# Shaping a minibinder for a taro DUF4219 protein

The target is a DUF4219 domain-containing protein from taro, Colocasia esculenta. Its site is a largely hydrophobic helical surface bordered by polar residues and a C-terminal loop.

Target sequence: MAAQGFAEGQSIFWPPLLDGEDYQYWKTRMEFFLQGYDYRIWSIIEDGDLQISKPKEEWTIEDKNKLSLNNKVKSFMCCALTKQEFNRVSSCKTTKNMWETIKLTYEGTNKVKETRIDILVTQYEKFQMEPGESISQMYNDFIEIINGLTGLGKKFN

Starting binder, 86 residues long: GEEEEEEEEEADAQIVVQFLRQKAEFEEYEEEFEEDVEEAEENGEADEEDEEEIEMQDRIFEIEQPIFEKFEAALIAHLAEKAAKQ

In silico complex, binder last:
Amino acid sequence: MAAQGFAEGQSIFWPPLLDGEDYQYWKTRMEFFLQGYDYRIWSIIEDGDLQISKPKEEWTIEDKNKLSLNNKVKSFMCCALTKQEFNRVSSCKTTKNMWETIKLTYEGTNKVKETRIDILVTQYEKFQMEPGESISQMYNDFIEIINGLTGLGKKFN
Amino acid sequence: GEEEEEEEEEADAQIVVQFLRQKAEFEEYEEEFEEDVEEAEENGEADEEDEEEIEMQDRIFEIEQPIFEKFEAALIAHLAEKAAKQ
């Protein structure tokens, strides 16, 4: 069945916006919003997209509703993120992966960040001009490593 | 030929501009961070969690600095090699 809203337009709230600040507050409100909208939506975040194993010509109304719910959750996640935050998850295929990526960004420990730093340091230790490599290609490697390291840093305030 | 050399000189110039911009941004950010830390310490606003974040950022700067130096050295060597061929 199609997801049921509350009274149309009156009981449906817009998702909260994550702009890089107040992540825990955003997370709590987003969880509340998704769970309150349709209990199946939260399962999509936790367990992944609802699966449709039939070929398209055999889809029932319920199968079509599953696809619509998967896409609705993705739309809610996109609406809940600024452009900068959306860029972090734009390559994710599922909202489960989007959610988990956001959690890693904001809930990652210094130990997890140290592991990422070690990977980038390893890339740096291999960083040299290869035979046939242009200075432009070497710059691209340089900037990729620098951007990765800077992105792990946190401005002190 | 002369057209190929001119195209390479323009590409090299663009890389120099891009790198110098990155280096200036890195140095400015590092300076701003040091000022923010000094201000927080003078006001007694830094706690144990802030100290861990400060240490992490300092480590990141220590890793970034030699990466900038390595690319800069390669860029300088590249430009010097091309100048010697003229």

All structures and binding effects described here are computed, with none measured. Each variant is built on the working design, the best so far, and compared with it.

## E32→Q, I67→A and F71→P

Binder E32 has no steady contact, while I67 and F71 share a patch around target F142. Would these mutations improve the binder?

Probably not; it looks far worse, and the starting design stays. No reliable pose emerges. Proline plausibly disrupts the binder's second helix while alanine removes packing, though their effects cannot be separated.

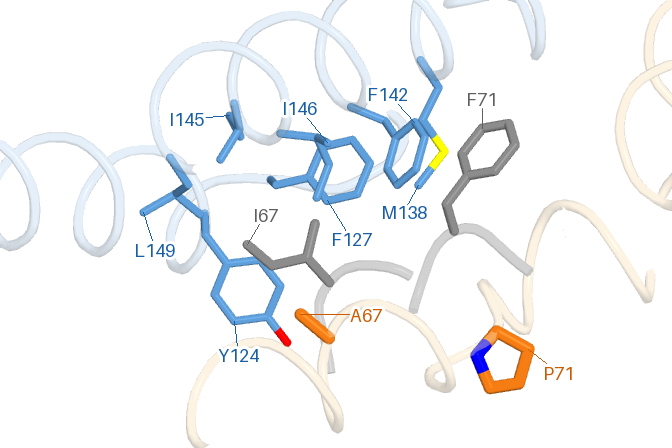
F71→P and I67→A laid onto the earlier pose near target Y124 and F142, with old side chains gray, new ones orange and target residues blue. Only one of the repeated predictions is pictured each time, with dashes for its possible hydrogen bonds; some don't hold up in repeat predictions, and the text doesn't count them.

## F19→V and M56→T

Binder F19 rests on target F142, and M56 on target E114. How would a binder with valine and threonine there fare?

Likely worse, so neither is kept. V19 meets target Y139 instead, and T56 only grazes target I117. The shorter side chains may lack reach, and either could be responsible.

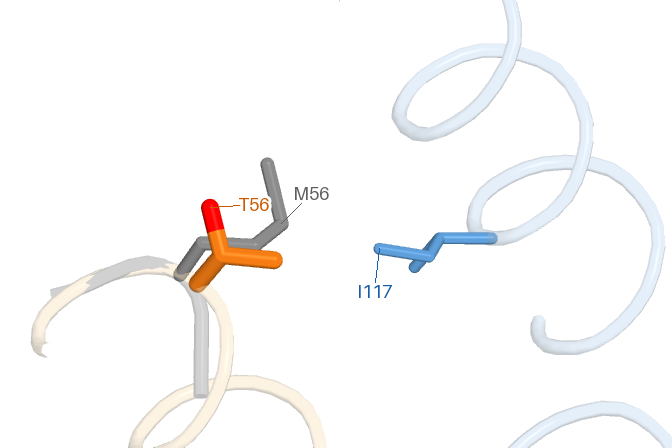
M56→T near target I117, with the old binder laid onto the new pose.

## I63→L and I67→T

Binder I63 touches target V121 and L149, and I67 touches target Y124, F142 and I146. Does this variant bind better or worse?

Better; predicted binding improves, and it becomes the working design. L63 keeps its partners, while T67 adds target F127 and I145. The pair may let the second helix seat more snugly, although neither mutation is tested alone.

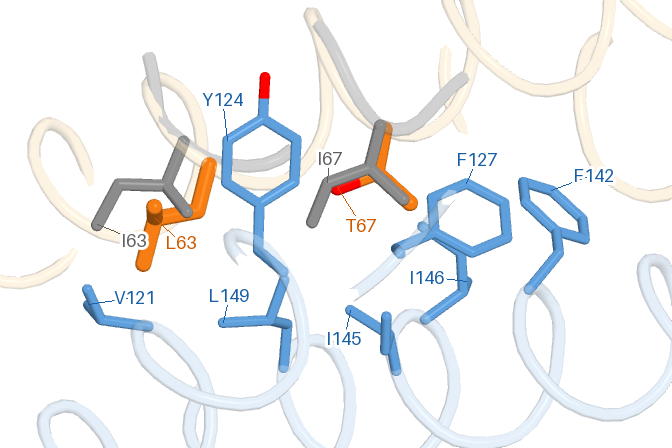
I63→L and I67→T near target V121, F127 and F142, with the old binder laid onto the new pose.

## E7→A and E32→R

On the binder's first helix, E7 has no steady partner and E32 brushes target F156. Do these mutations strengthen or weaken the complex?

Neither, by prediction, so they are left out. A7 makes no lasting contact and R32 only skims target N157, probably too little to matter.

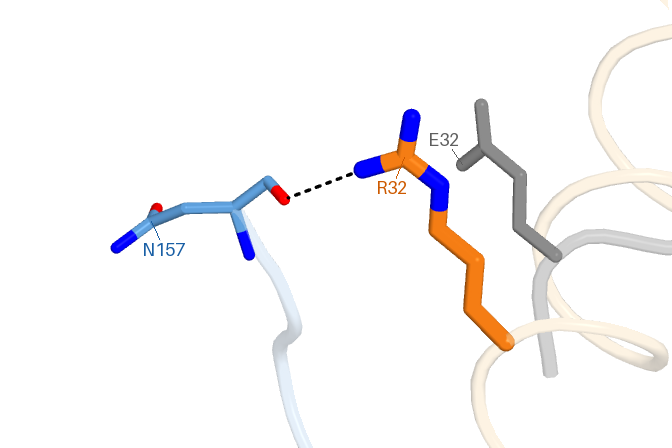
E32→R beside target N157.

## E48→S and K70→W

Binder loop residue E48 has no steady contact. K70 lies against target Y124 and F127 and hydrogen-bonds to the latter's backbone. With both mutated, is binding predicted to drop?

Yes, a drop is predicted, and the variant is set aside. S48 stays free, while W70 meets target F127, Q128 and M138 without the hydrogen bond. Binder T67 and F71 lose target F127, suggesting that the bulky ring disturbs neighboring packing.

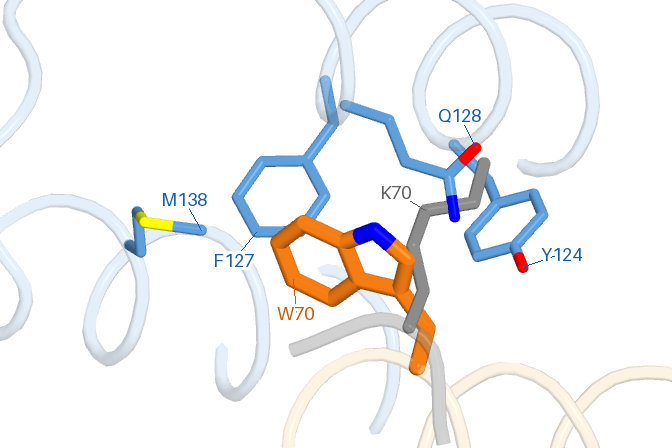
K70→W among target Y124, F127, Q128 and M138.

## E52→A and E53→D

Early in the binder's second helix, both glutamates graze target N110, and E53 also grazes target K154. Would these mutations make the complex more or less stable?

About equally stable in the model, so neither is kept. D53 hydrogen-bonds to target N110, but competition from water may make that bond worth little.

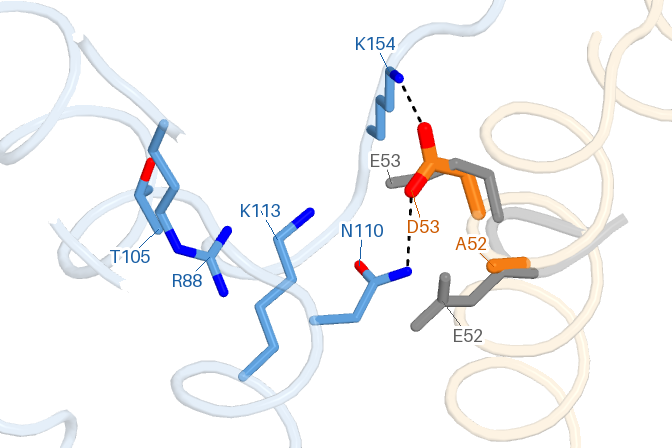
E52→A and E53→D near target N110, K113 and K154.

## D47→T and F68→L

Binder D47 is a loop residue without a steady partner, and F68 sits against target F142 and I146. Would these mutations make the binder better?

Probably not; it looks unchanged, and the working design stands. T47 stays free and L68 keeps the same partners, so leucine seems an adequate substitute for the ring. Binder L63 gains packing, while E64 loses its hydrogen bond to target T150.

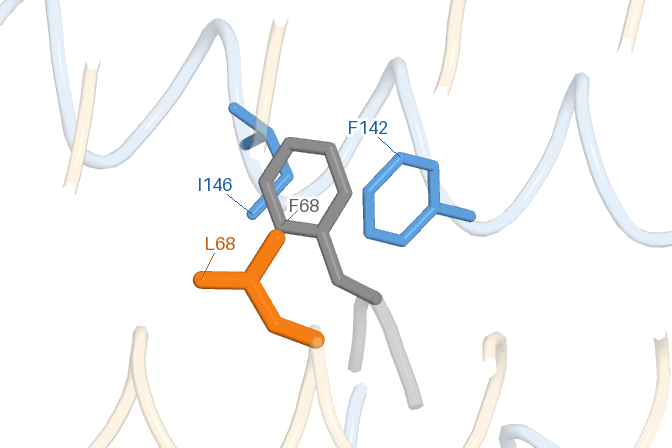
F68→L beside target F142 and I146.

## E52→A and P66→L

Binder E52 skims target N110, and P66 leans on target Y124. How would the binder fare with both mutations?

Likely on par with the working design, which stays. A52 has no steady contact and L66 still meets target Y124. Replacing a helical proline often helps folding, but no binding gain is predicted here.

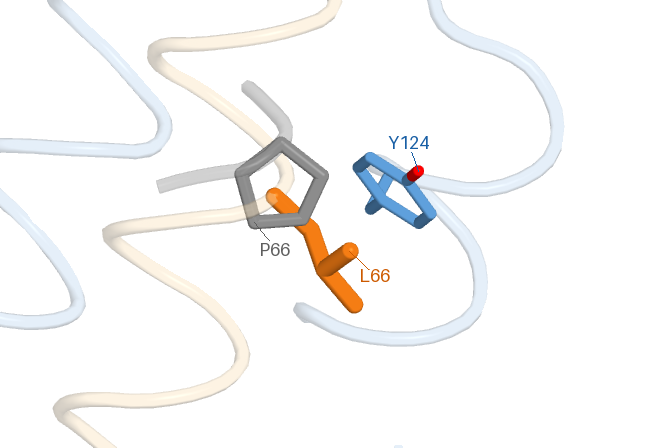
P66→L beside target Y124.

## Q22→E, E32→R and E64→Q

Binder Q22 touches target I143, and E32 brushes target F156. Binder E64 lies on target I146 and L149 and hydrogen-bonds to T150. Should someone ordering this variant expect better or worse binding?

Better, by prediction, and all three mutations carry forward. E22 and Q64 keep the earlier contacts, while R32 settles against target F156 and hydrogen-bonds to the backbone of N157. That grip may help, but E32→R brings no gain alongside E7→A, so the benefit seems to involve its companions.

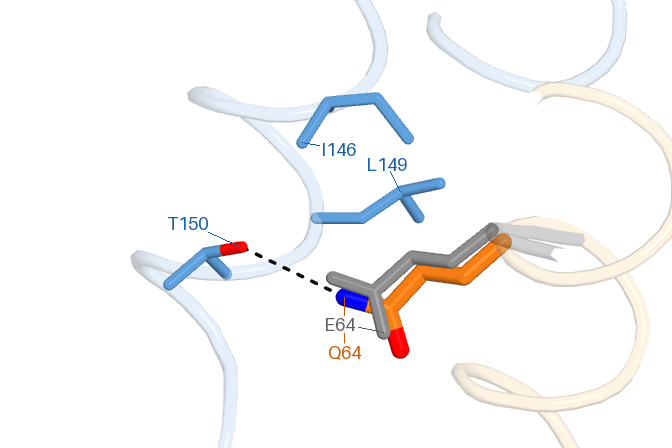
E64→Q near target I146, L149 and T150.

## D12→S, F33→A and A74→F

Binder D12 grazes target I135, F33 rests on target K154 and F156, and A74 meets target M138. Do these mutations strengthen or weaken the complex?

They are predicted to do neither and are not kept. S12 and F74 retain the earlier partners, and A33 keeps target F156. Binder D36 gains a salt bridge to target K154, perhaps offsetting the lost ring.

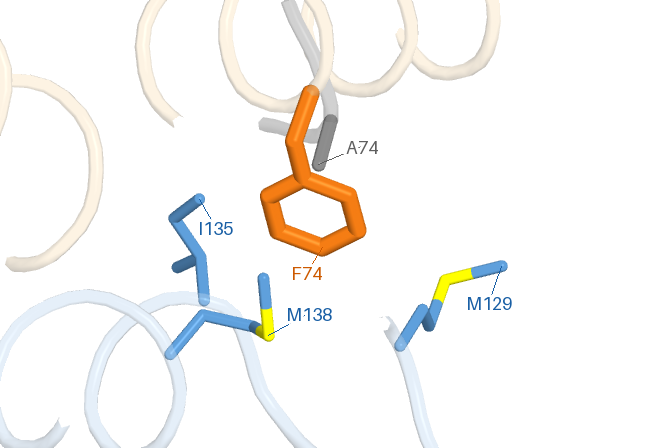
A74→F near target M129, I135 and M138.

## Q18→G and P66→L

Binder Q18 rests on target Y139, and P66 on target Y124. If both were mutated, would predicted binding drop?

No, it is predicted to stay level, and the working design remains. G18 scarcely reaches target Y139, while L66 keeps target Y124. Either the glutamine contributes little, or removing proline offsets glycine's cost to helix stability.

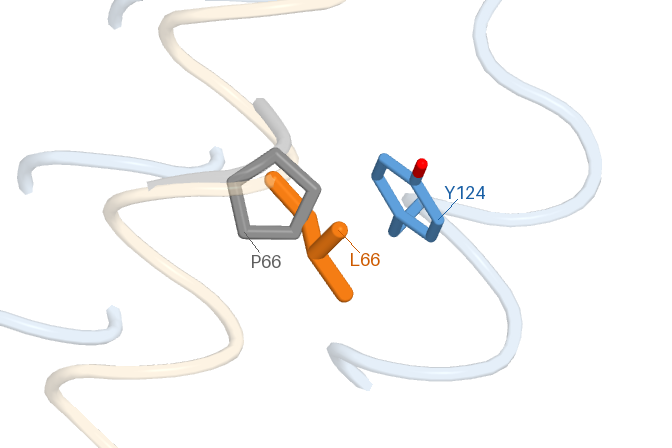
P66→L next to target Y124.

## E49→Q and M56→I

Binder loop residue E49 has no steady partner, and M56 now lies against target K113. Would this variant's complex be more or less stable?

More stable in the model, making it the working design. Q49 stays free, while I56 touches target N110, K113 and E114. Branched, nonpolar isoleucine may fit the carbon portions of those side chains, though removing the loop charge could also contribute.

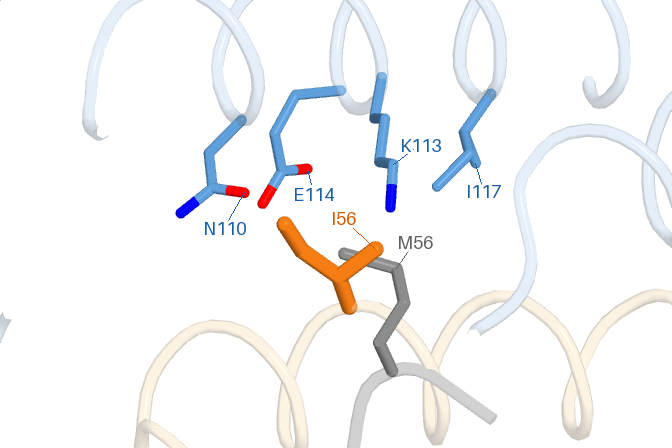
M56→I among target N110, K113, E114 and I117.

## E22→D, Q49→E and I60→A

Binder E22 touches target I143, Q49 is free, and I60 nestles among target I117, L149 and L152. Would these mutations improve the binder?

Probably not; it looks worse and is dropped. D22 hydrogen-bonds to target Y139 and E49 meets target Y23 and Q24, but A60 hardly reaches its patch. Lost hydrophobic packing is a likely cause, though the binder's first helix also loses contacts with target K154 and F156.

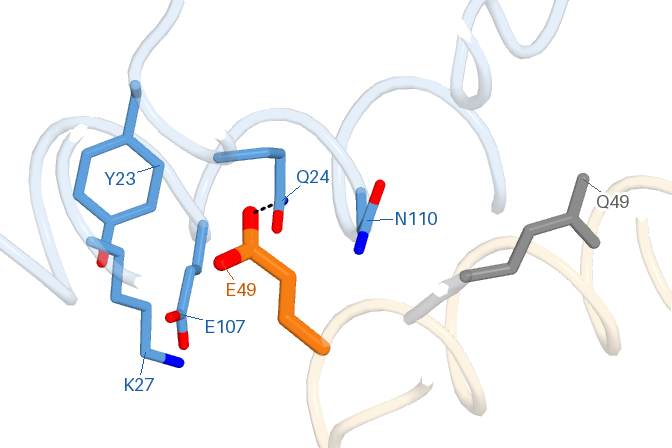
Q49→E near target Y23 and Q24, with the old binder laid onto the new pose.

## Q49→E and T67→W

Binder Q49 has no steady contact, while T67 sits among target Y124, F127, F142, I145 and I146. How would this variant fare?

Likely far worse, so it is not kept. E49 skims target G20 and E21. W67 trades target I146 for Q123, and binder I56 and L63 lose some packing. Tryptophan may wedge the helix away, although its effect is not isolated.

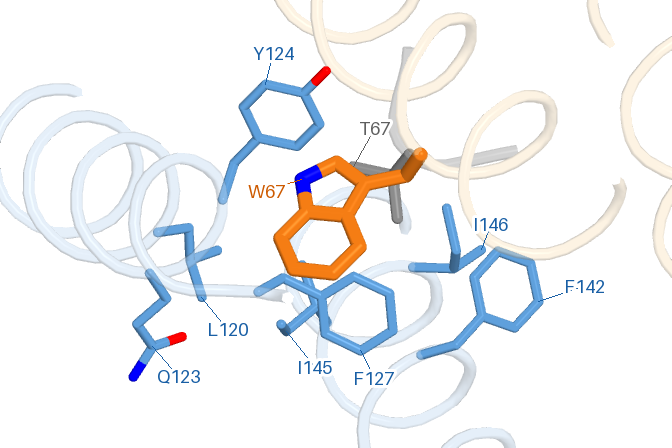
T67→W among target Q123, Y124, F127, F142 and I146.

## D50→Q and R59→F

Binder loop residue D50 brushes target Q24, while R59 touches target I117 and forms a salt bridge with D118. Does this variant bind better or worse?

Worse; predicted binding drops, and the working design stays. Q50 has no steady partner. F59 meets target I117 and V121, but that packing probably cannot repay the lost charge pairing.

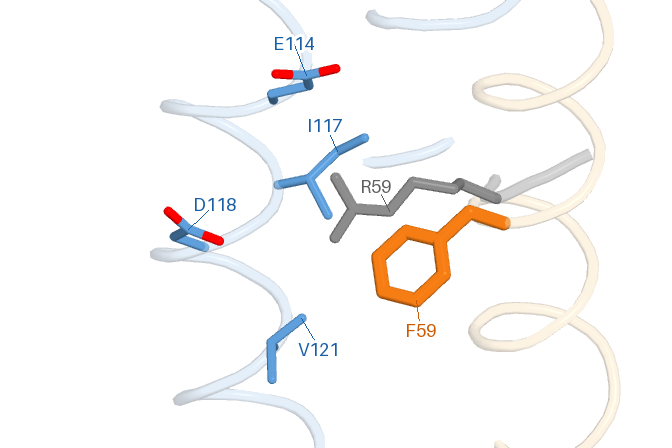
R59→F near target I117, D118 and V121.

## What this target wants from a binder

The best design carries Q22→E, E32→R, E49→Q, M56→I, I63→L, E64→Q and I67→T. It is predicted to bind far better than the start, with a confidently modelled interface.

Final sequence: GEEEEEEEEEADAQIVVQFLREKAEFEEYEERFEEDVEEAEENGEADEQDEEEIEIQDRIFELQQPTFEKFEAALIAHLAEKAAKQ

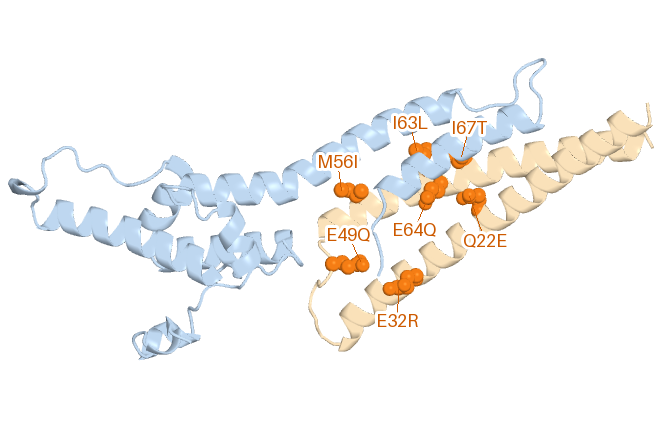
The final complex, with the target pale blue, the binder pale orange and side chains that differ from the start as orange spheres.

The predictions favor a second helix that lays hydrophobic I56, I60, L63 and F71 along the target, with compact threonine at 67 and phenylalanine or leucine at 68. Polar contacts flank this strip: binder R59 pairs with target D118, Q64 hydrogen-bonds to target T150, and K70 to the backbone of target F127. From the first helix, binder I15 and F19 cover target Y139 and F142, while binder Y29, R32 and F33 gather around target F156.

They disfavor variants with proline at binder position 71, tryptophan at 67 or 70, small side chains at 19, 56 or 60, or an aromatic ring replacing the salt bridge at 59. Because mutations are always tested in groups, each of these single-position preferences remains an inference.